The target was a bacterial thioredoxin-like fold domain-containing protein.

Target sequence: MEIKILGTGCSNCKKLEANTKEAVKELNVDAQIIKVEDIRDIMKYGVMRTPAIVINEKVKMFGKVCTVDEIKKYISDEK

Starting antibody Fv, numbered sequentially along each chain: VH: EVQLVESGGGLVQPGGSLRLSCAASEFTISDYIMSWVRQAPGKGLEWVSVIGTKGNTEYADSVKGRFTISRDSSKNTLYLQMNSLRAEDTAVYYCARVGLYFYFDYWGQGTLVTVSS VL: DIQMTQPPSPLFASVGDRVTITCRASQSVGEGVAWYQQKPGKAPKLLIYKADSLQSGVPSRFSGSGSETEFTLTISSLQPDDFATYYCQQSWLGKTTFGQGTKVEIK

Predicted starting complex, target first:
Amino acid sequence: MEIKILGTGCSNCKKLEANTKEAVKELNVDAQIIKVEDIRDIMKYGVMRTPAIVINEKVKMFGKVCTVDEIKKYISDEK
Amino acid sequence: EVQLVESGGGLVQPGGSLRLSCAASEFTISDYIMSWVRQAPGKGLEWVSVIGTKGNTEYADSVKGRFTISRDSSKNTLYLQMNSLRAEDTAVYYCARVGLYFYFDYWGQGTLVTVSS
Amino acid sequence: DIQMTQPPSPLFASVGDRVTITCRASQSVGEGVAWYQQKPGKAPKLLIYKADSLQSGVPSRFSGSGSETEFTLTISSLQPDDFATYYCQQSWLGKTTFGQGTKVEIK
Repeated sequence: MEIKILGTGCSNCKKLEANTKEAVKELNVDAQIIKVEDIRDIMKYGVMRTPAIVINEKVKMFGKVCTVDEIKKYISDEK
Repeated sequence: EVQLVESGGGLVQPGGSLRLSCAASEFTISDYIMSWVRQAPGKGLEWVSVIGTKGNTEYADSVKGRFTISRDSSKNTLYLQMNSLRAEDTAVYYCARVGLYFYFDYWGQGTLVTVSS
Repeated sequence: DIQMTQPPSPLFASVGDRVTITCRASQSVGEGVAWYQQKPGKAPKLLIYKADSLQSGVPSRFSGSGSETEFTLTISSLQPDDFATYYCQQSWLGKTTFGQGTKVEIK
């Protein structure tokens, strides 16, 4: 499972990354967390805001710092 | 130089419809996130709608269900279909391109929509 | 649903003044703030993006600062061309929202 965090390295992007790491730990899933920080690469996903979370190439949310529980739901939906 | 030219504004009665157009030049419209922003007379800026590069859309709550953003890549033109117009929709409507870092880097000069009996 | 709050208009100033316009977000937006200048009858023009980055073609007397919830636009020495209305905008979280605008008028 690949989880991508899209963002230009802002504080909200770091918060989303931290919450994603905690969600993966709590679910004990085998997931690789990848940061996508180049704005041109971010725009290729078609998101209209950052930060964003992409799981298995599907955009799950953008423009919000998701809670750990919300991220756990997104991960579980991809099983 | 990038240019955005809006058209289609005018006087319309409440409950009526208008379609706004925004012709883009010097860039391919489907490669960019595009937006409509409006400004009521003497008031501030209000975001209206956005269309992403994959055709996904979002709307302000005040226009959701009444307005539809779209584009035609063959004409390099953005549209705003406005239905069930209300007096509070009276504004100058700007077409805007979303640039790097998700800010509006180019704006048209606007087209006036007046909704009045 | 992020509120962007600017100080009440107008802000009176003289040519040569250092002018600072503030903008407060109702929740953290990181560096996700842009500043626009608008003159009567004209479209807005982007000045500052990502809180502190100067847009190409904008005079260096304009600068931006801040992060999270508190942001400022500074004009180091006000010129006659700078009498206008200034808007902040959050662009990184949720739906885009603008501040209500701050009009800079001649003292």

All structures and binding effects were predicted in silico, not measured.

The first variant combined light-chain E31L and L93A, and was predicted to perform worse than the starting design. Glu31 in CDR-L1 had only grazed target Cys10, while Leu93 in CDR-L3 had rested against target Gly63 and Lys64. Alanine may have been too short to cover that loop, but the variant could not be placed reliably, and either mutation could have been responsible.

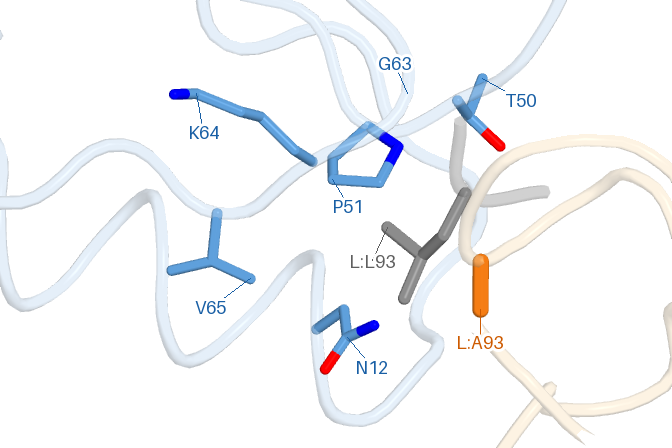
Light-chain L93A near target Asn12, Gly63 and Lys64, with the old side chain gray, the new one orange and target residues blue. Here and below, any dashes link polar atoms that lie close in one sampled model; the description keeps to bonds found in a majority of the models.

Heavy-chain N56F brought a predicted increase in binding and became the running best. Asn56 in CDR-H2 had scarcely reached target Gly46 and Met48. Phenylalanine lay against both and extended to the target's strand residues Val59 and Phe62. This patch is largely nonpolar, so an aromatic ring probably buried it better than a small polar amide could.

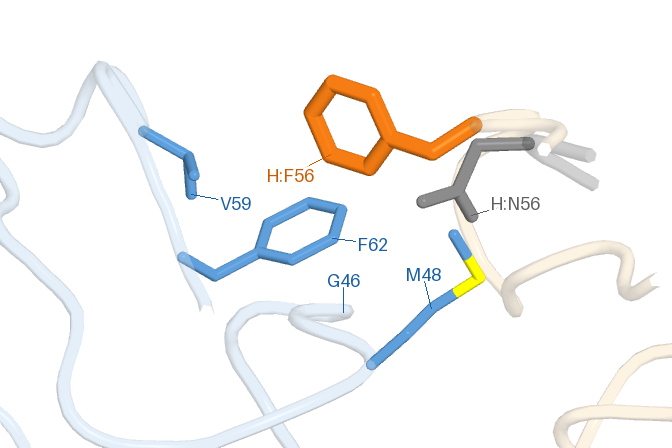
Heavy-chain N56F with target Gly46, Met48, Val59 and Phe62.

After heavy-chain I51N, modelled binding fell far below the running best. Ile51 had made only marginal contact with target Met48, which did not explain the loss, and no dependable bound structure emerged. This position usually faces into the antibody domain, where a polar side chain may have unsettled the base of CDR-H2.

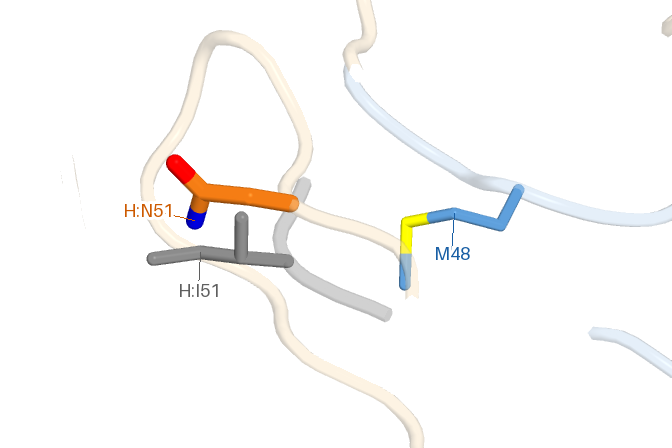
Heavy-chain I51N beside target Met48.

Heavy-chain L100V with light-chain L93V was computed to bind much more weakly. Leu100 in CDR-H3 had leaned on target Ile39, and Leu93 now only skimmed the target around Pro51 and Gly63. Valine is also hydrophobic, but shorter and branched closer to the backbone, so it may have fitted either loop poorly. The variant's placement was too uncertain to tell.

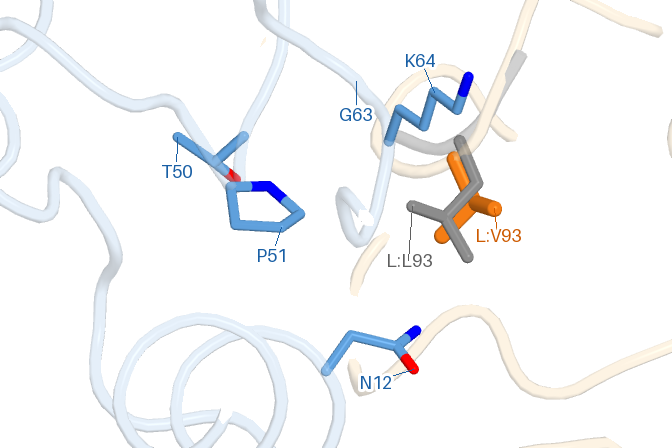
Light-chain L93V, overlaid on the earlier design's pose, near target Asn12, Pro51, Gly63 and Lys64.

Heavy-chain E58W with V98E was predicted to improve binding, and both were carried forward. Trp58 gave up the glutamate's salt bridge to target Arg49, but kept the contact with Met48 and added packing on Arg49 and Phe62. Meanwhile, Glu98 in CDR-H3 formed its own salt bridge to Arg49, where valine had made no steady contact. The arginine also gained hydrogen bonds to light-chain Thr96 and the backbone of light-chain Ser91, although heavy-chain Tyr101 and Phe102 lost some packing. The mutations appeared complementary, with one covering nonpolar surface and the other taking over the charge pairing.

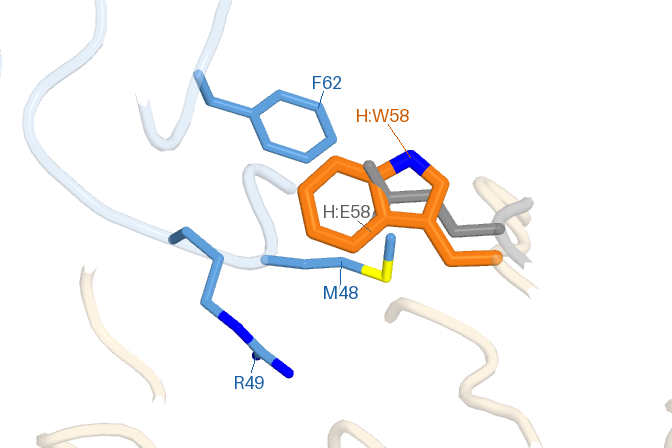
Heavy-chain E58W with target Met48, Arg49 and Phe62.

The variant with heavy-chain T57D and F102I was predicted to perform far worse than the running best. Position 57 merely brushed target Met48 before and after. Phe102, however, had nestled against target Met43, Met48, Arg49 and Thr50, and isoleucine held none of these contacts. Losing the ring was the likelier cause, though the new charge at 57 could have contributed.

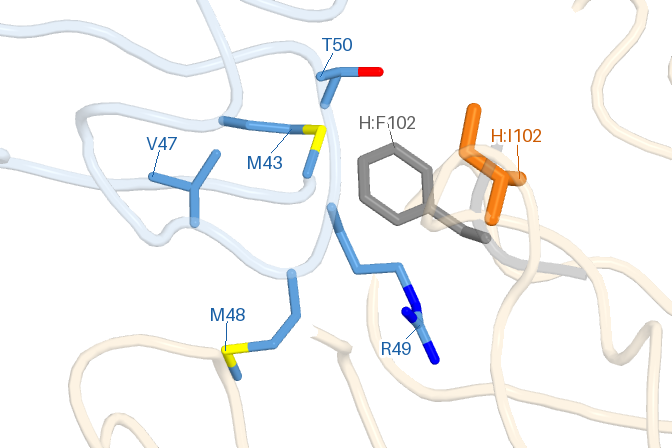
Heavy-chain F102I with target Met43, Met48, Arg49 and Thr50.

Heavy-chain I33Y with light-chain L93S produced a large predicted decrease in binding. Ile33 in CDR-H1 had touched target Met43 and Met48. Tyrosine kept these contacts, reached Gly46 and Val47, and hydrogen-bonded to the target backbone, while Ser93 met target Cys10 and bonded to Asn12. Yet heavy-chain Phe102 came away from Met48 and Thr50, and light-chain Ser28 lost its backbone hydrogen bond to Asn12. The new contacts may have displaced more valuable ones.

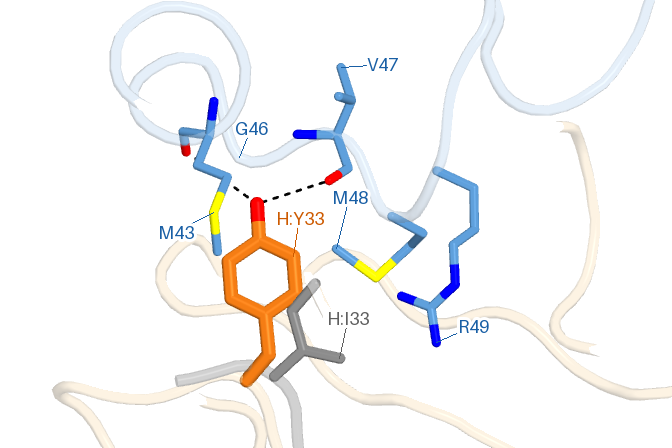
Heavy-chain I33Y with target Met43, Gly46, Val47 and Met48.

With heavy-chain T57I and light-chain T96V, modelled binding moved upward, giving a new running best. Ile57 stayed at the fringe of target Met48, as threonine had. Val96 gave up the hydrogen bond to target Arg49, and light-chain Ser91 stopped packing on that residue, while light-chain Leu93 settled against target Asn12. These contacts did not readily explain the gain, but they suggested that the Thr96 hydroxyl was dispensable.

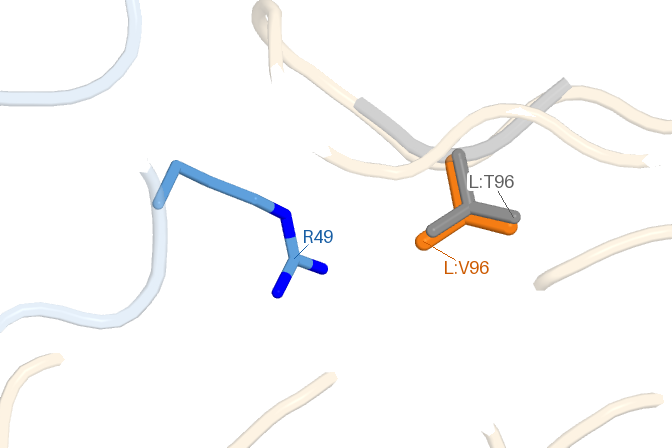
Light-chain T96V beside target Arg49.

Heavy-chain L100R, Y101L and F102L, together with light-chain G94P, gave much weaker computed binding and no reliable complex. The three CDR-H3 residues had all packed on target Ile39, with Phe102 also spanning Met43 and the Met48 to Thr50 loop. Gly94 had hydrogen-bonded through its backbone to target Arg49 and Gly63. Removing both rings and adding a charge probably spoiled the hydrophobic fit, and proline lacks the backbone NH that such bonds can require.

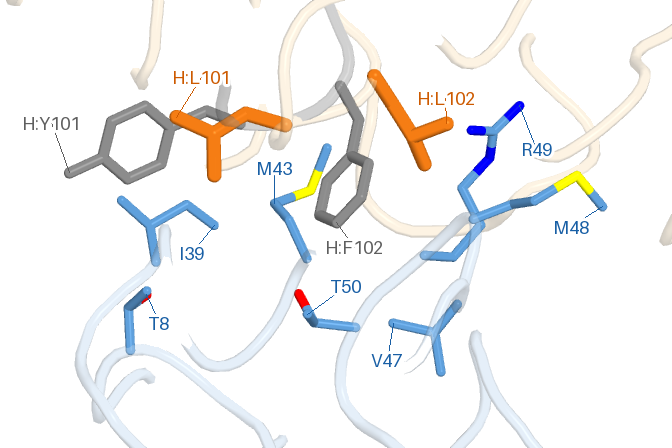
Heavy-chain F102L and Y101L, overlaid on the earlier design's pose, near target Thr8, Ile39, Met43 and Met48.

Heavy-chain F56N, I57T, W58E and Y103G together were expected to impair binding severely. The first three restored the starting CDR-H2. Asn56 traded broad packing for a hydrogen bond to the backbone of target Gly46, Glu58 touched only Met48, and Thr57 remained peripheral. Target Val59 and Phe62 thus lost their aromatic partners. Position 103 had no steady target contact either way, but glycine may have loosened CDR-H3, where Phe102 lost contact with target Met43.

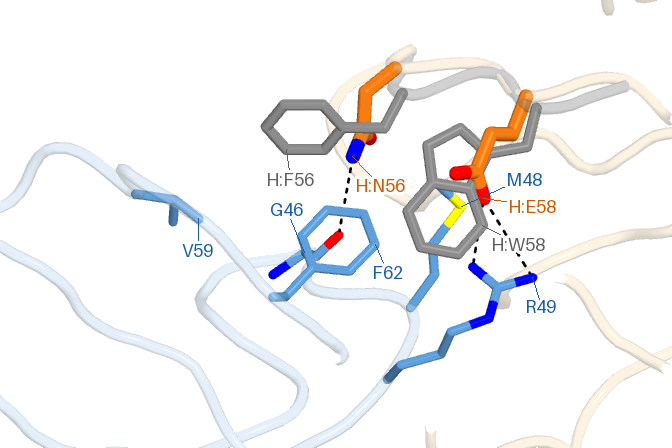
Heavy-chain F56N and W58E with target Gly46, Met48, Arg49, Val59 and Phe62.

The variant combining heavy-chain I29V and Y103F with light-chain S53N and G94D was predicted to outperform the running best, and replaced it. Only position 94 was in steady contact with the target. Aspartate there kept the backbone hydrogen bond to target Gly63 but lost the one to Arg49. Elsewhere, heavy-chain Tyr101 and Phe102 regained target Thr8 and Val47, and light-chain Trp92 packed on Thr50, while light-chain Leu93 eased off Asn12. The loops may have seated better, though no single mutation could be credited.

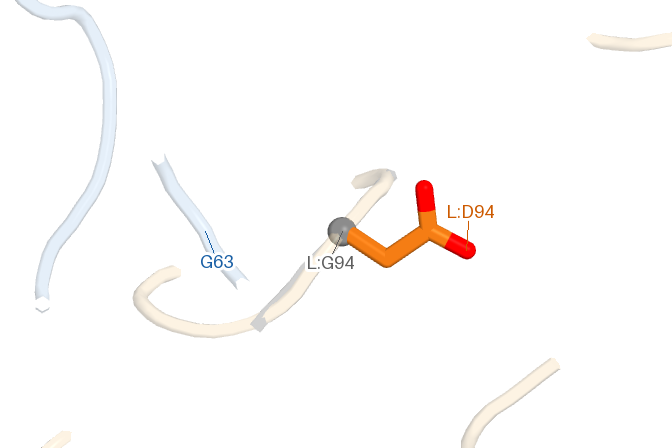
Light-chain G94D beside target Gly63.

For heavy-chain T53K, L100F and Y101N with light-chain S91F, the predicted change in binding was a steep decrease. Thr53 had been close to target Met43 and Gly46, Leu100 had rested on Arg40, and Tyr101 had covered Thr8 and Ile39. The Ser91 backbone had bonded to target Arg49. Added bulk or the loss of the tyrosine ring could have disrupted the fit, but no trustworthy structure was available to distinguish them.

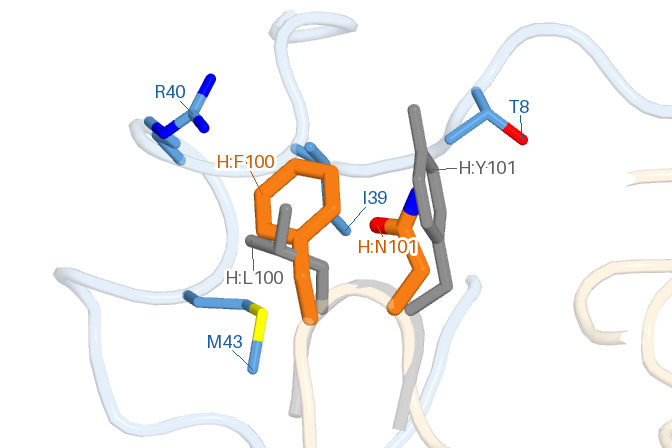
Heavy-chain Y101N and L100F, overlaid on the earlier design's pose, near target Thr8, Ile39, Arg40 and Met43.

Heavy-chain F56K with E98Q moved modelled binding sharply downward. Lys56 still touched target Met48 and Phe62 but no longer Gly46 or Val59, and it brought a charge to a nonpolar patch. Gln98, similar to glutamate in shape but neutral, lost the salt bridge to target Arg49. Either change could have been costly.

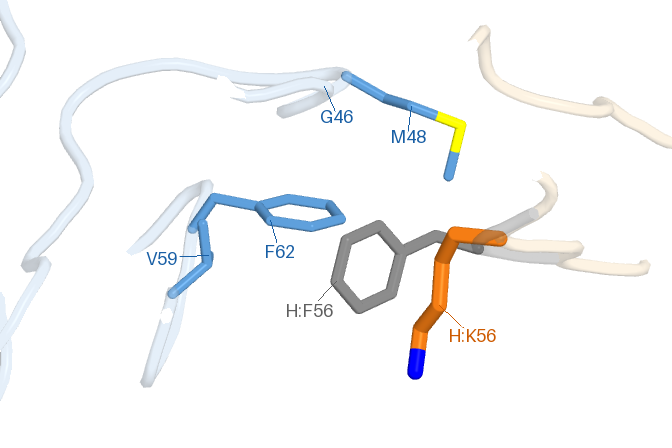
Heavy-chain F56K with target Gly46, Met48, Val59 and Phe62.

Much weaker binding was computed for heavy-chain F56N, W58E and E98R with light-chain D94G. Positions 56 and 58 kept their packing only on target Met48. Glu58 recovered its salt bridge to Arg49, and Gly94 its backbone bond to the same residue. Arg98 bonded to the Met48 backbone but put a positive charge beside Arg49, and light-chain Ser91 and Trp92 lost their backbone bonds to the target. Repulsion and lost aromatic packing probably outweighed the recovered contacts.

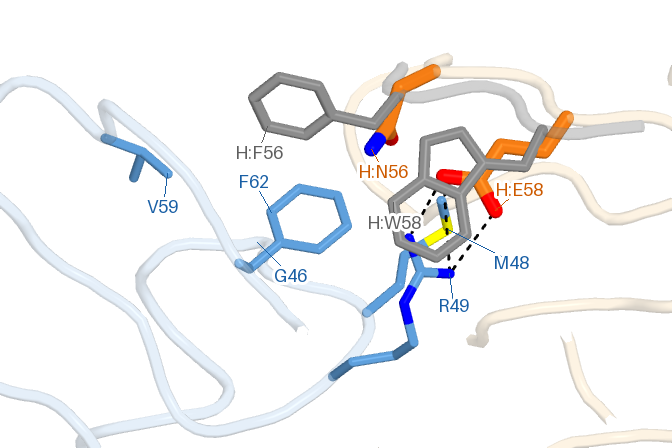
Heavy-chain F56N and W58E with target Gly46, Met48, Arg49, Val59 and Phe62.

Heavy-chain K54P with light-chain S28T, L93D and V96I was predicted to weaken binding greatly. Lys54 had lain against target Tyr45 and Gly46, and Ser28 had hydrogen-bonded to target Ser11 and Asn12. Leu93 and Val96 had made only glancing contacts. Proline might have distorted CDR-H2, or aspartate might have been poorly solvated at the interface, but the binding geometry was left unresolved.

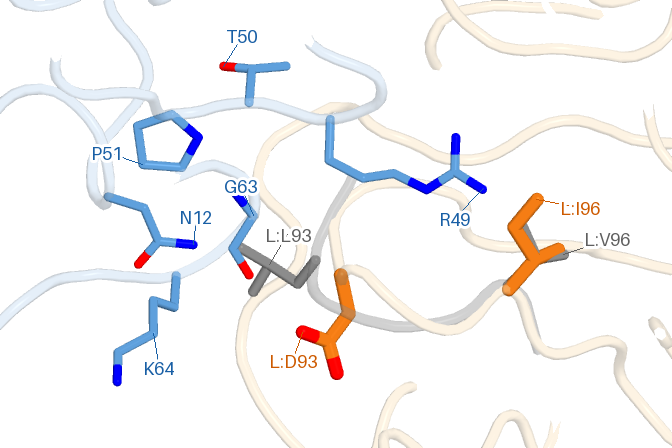
Light-chain L93D and V96I, overlaid on the earlier design's pose, near target Asn12, Arg49, Pro51 and Gly63.

The heavy-chain F102G variant was predicted to perform far worse than the running best, and could not be positioned with confidence. Phe102 had fitted against target Met43 and the loop from Val47 to Thr50. Glycine removed the entire side chain and probably made CDR-H3 more flexible. This lone mutation isolated the importance of Phe102, in agreement with the isoleucine and leucine variants.

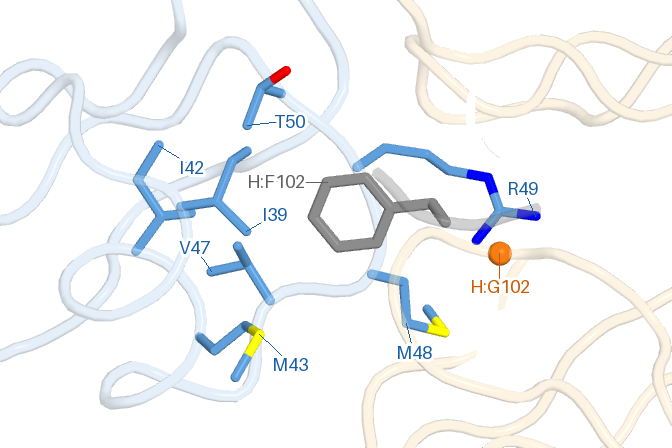
Heavy-chain F102G with target Met43, Val47, Met48, Arg49 and Thr50.

Heavy-chain V50E with E98Q left predicted binding about unchanged, so the running best was retained. Gln98 again lost the salt bridge to target Arg49. However, Glu50 in CDR-H2 formed a replacement while keeping the valine's contact with target Met48. This suggested that the arginine could take its acidic partner from more than one position.

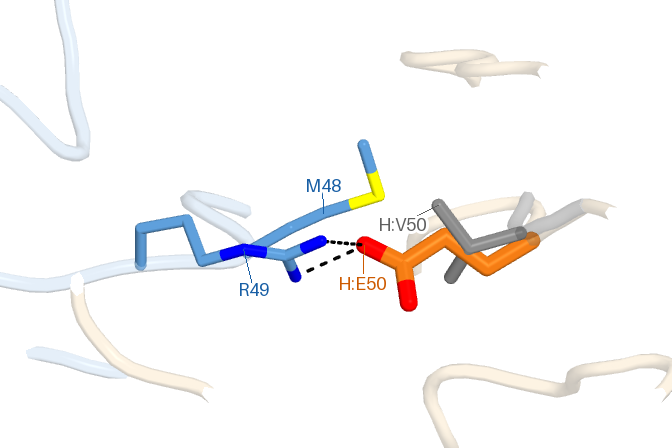
Heavy-chain V50E with target Met48 and Arg49.

After heavy-chain F56K with light-chain K95S, modelled binding dropped far below the running best. Lys56 again reached target Met48 and Phe62 but missed Gly46 and Val59. Position 95 had no steady target contact with either side chain. Because Glu98 was intact this time, the result pointed more directly to the loss of Phe56.

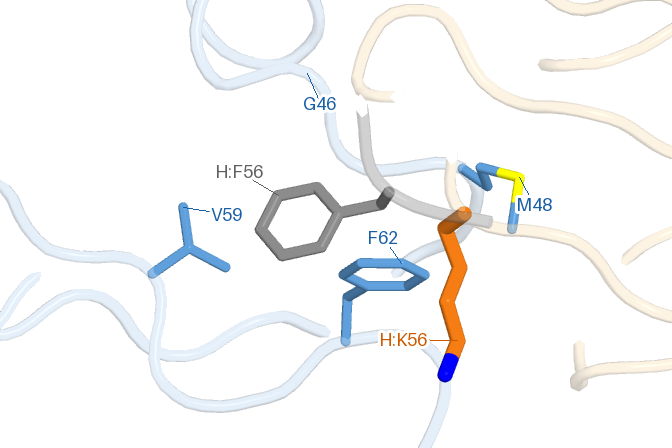
Heavy-chain F56K with target Gly46, Met48, Val59 and Phe62.

The overall best design carried heavy-chain I29V, N56F, T57I, E58W, V98E and Y103F, plus light-chain S53N, G94D and T96V. It was predicted to bind far better than the starting design, with a confidently modelled interface.

Final sequence: VH: EVQLVESGGGLVQPGGSLRLSCAASEFTVSDYIMSWVRQAPGKGLEWVSVIGTKGFIWYADSVKGRFTISRDSSKNTLYLQMNSLRAEDTAVYYCAREGLYFFFDYWGQGTLVTVSS VL: DIQMTQPPSPLFASVGDRVTITCRASQSVGEGVAWYQQKPGKAPKLLIYKADNLQSGVPSRFSGSGSETEFTLTISSLQPDDFATYYCQQSWLDKVTFGQGTKVEIK

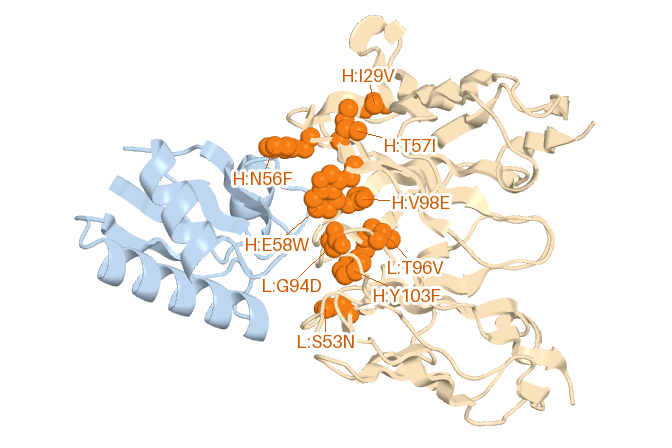
The whole final complex, with the target pale blue, the antibody pale orange and side chains that differ from the start as orange spheres.

The predictions favored a binder that enclosed the target's Met48 and Arg49 loop with aromatic side chains and an acidic partner. Heavy-chain Phe56 and Trp58 covered the nonpolar surface around target Met48 and Phe62, while heavy-chain Phe102 fitted between target Met43 and Thr50. The two phenylalanines had the clearest support, from single mutations. Target Arg49 was best served by a nearby glutamate, at heavy-chain 98 or, in the E98Q background, about equally at 50. Compact hydrophobic residues at heavy-chain 33 and 50 bordered Met48, and heavy-chain Leu100 and Tyr101 covered target Arg40, Ile39 and Thr8. The light chain added hydrogen bonds, from Ser28 and Glu68 around target Ser11 and Asn12, and from the CDR-L3 backbone to Arg49, Thr50 and Gly63.

The predictions disfavored replacing the ring at heavy-chain 102, putting asparagine or lysine at heavy-chain 56, and putting asparagine at heavy-chain 51. With less certainty, because other mutations came along, they also argued against a positive charge beside target Arg49, extra bulk at heavy-chain 33, prolines in the contact loops and any of the tested replacements for light-chain Leu93.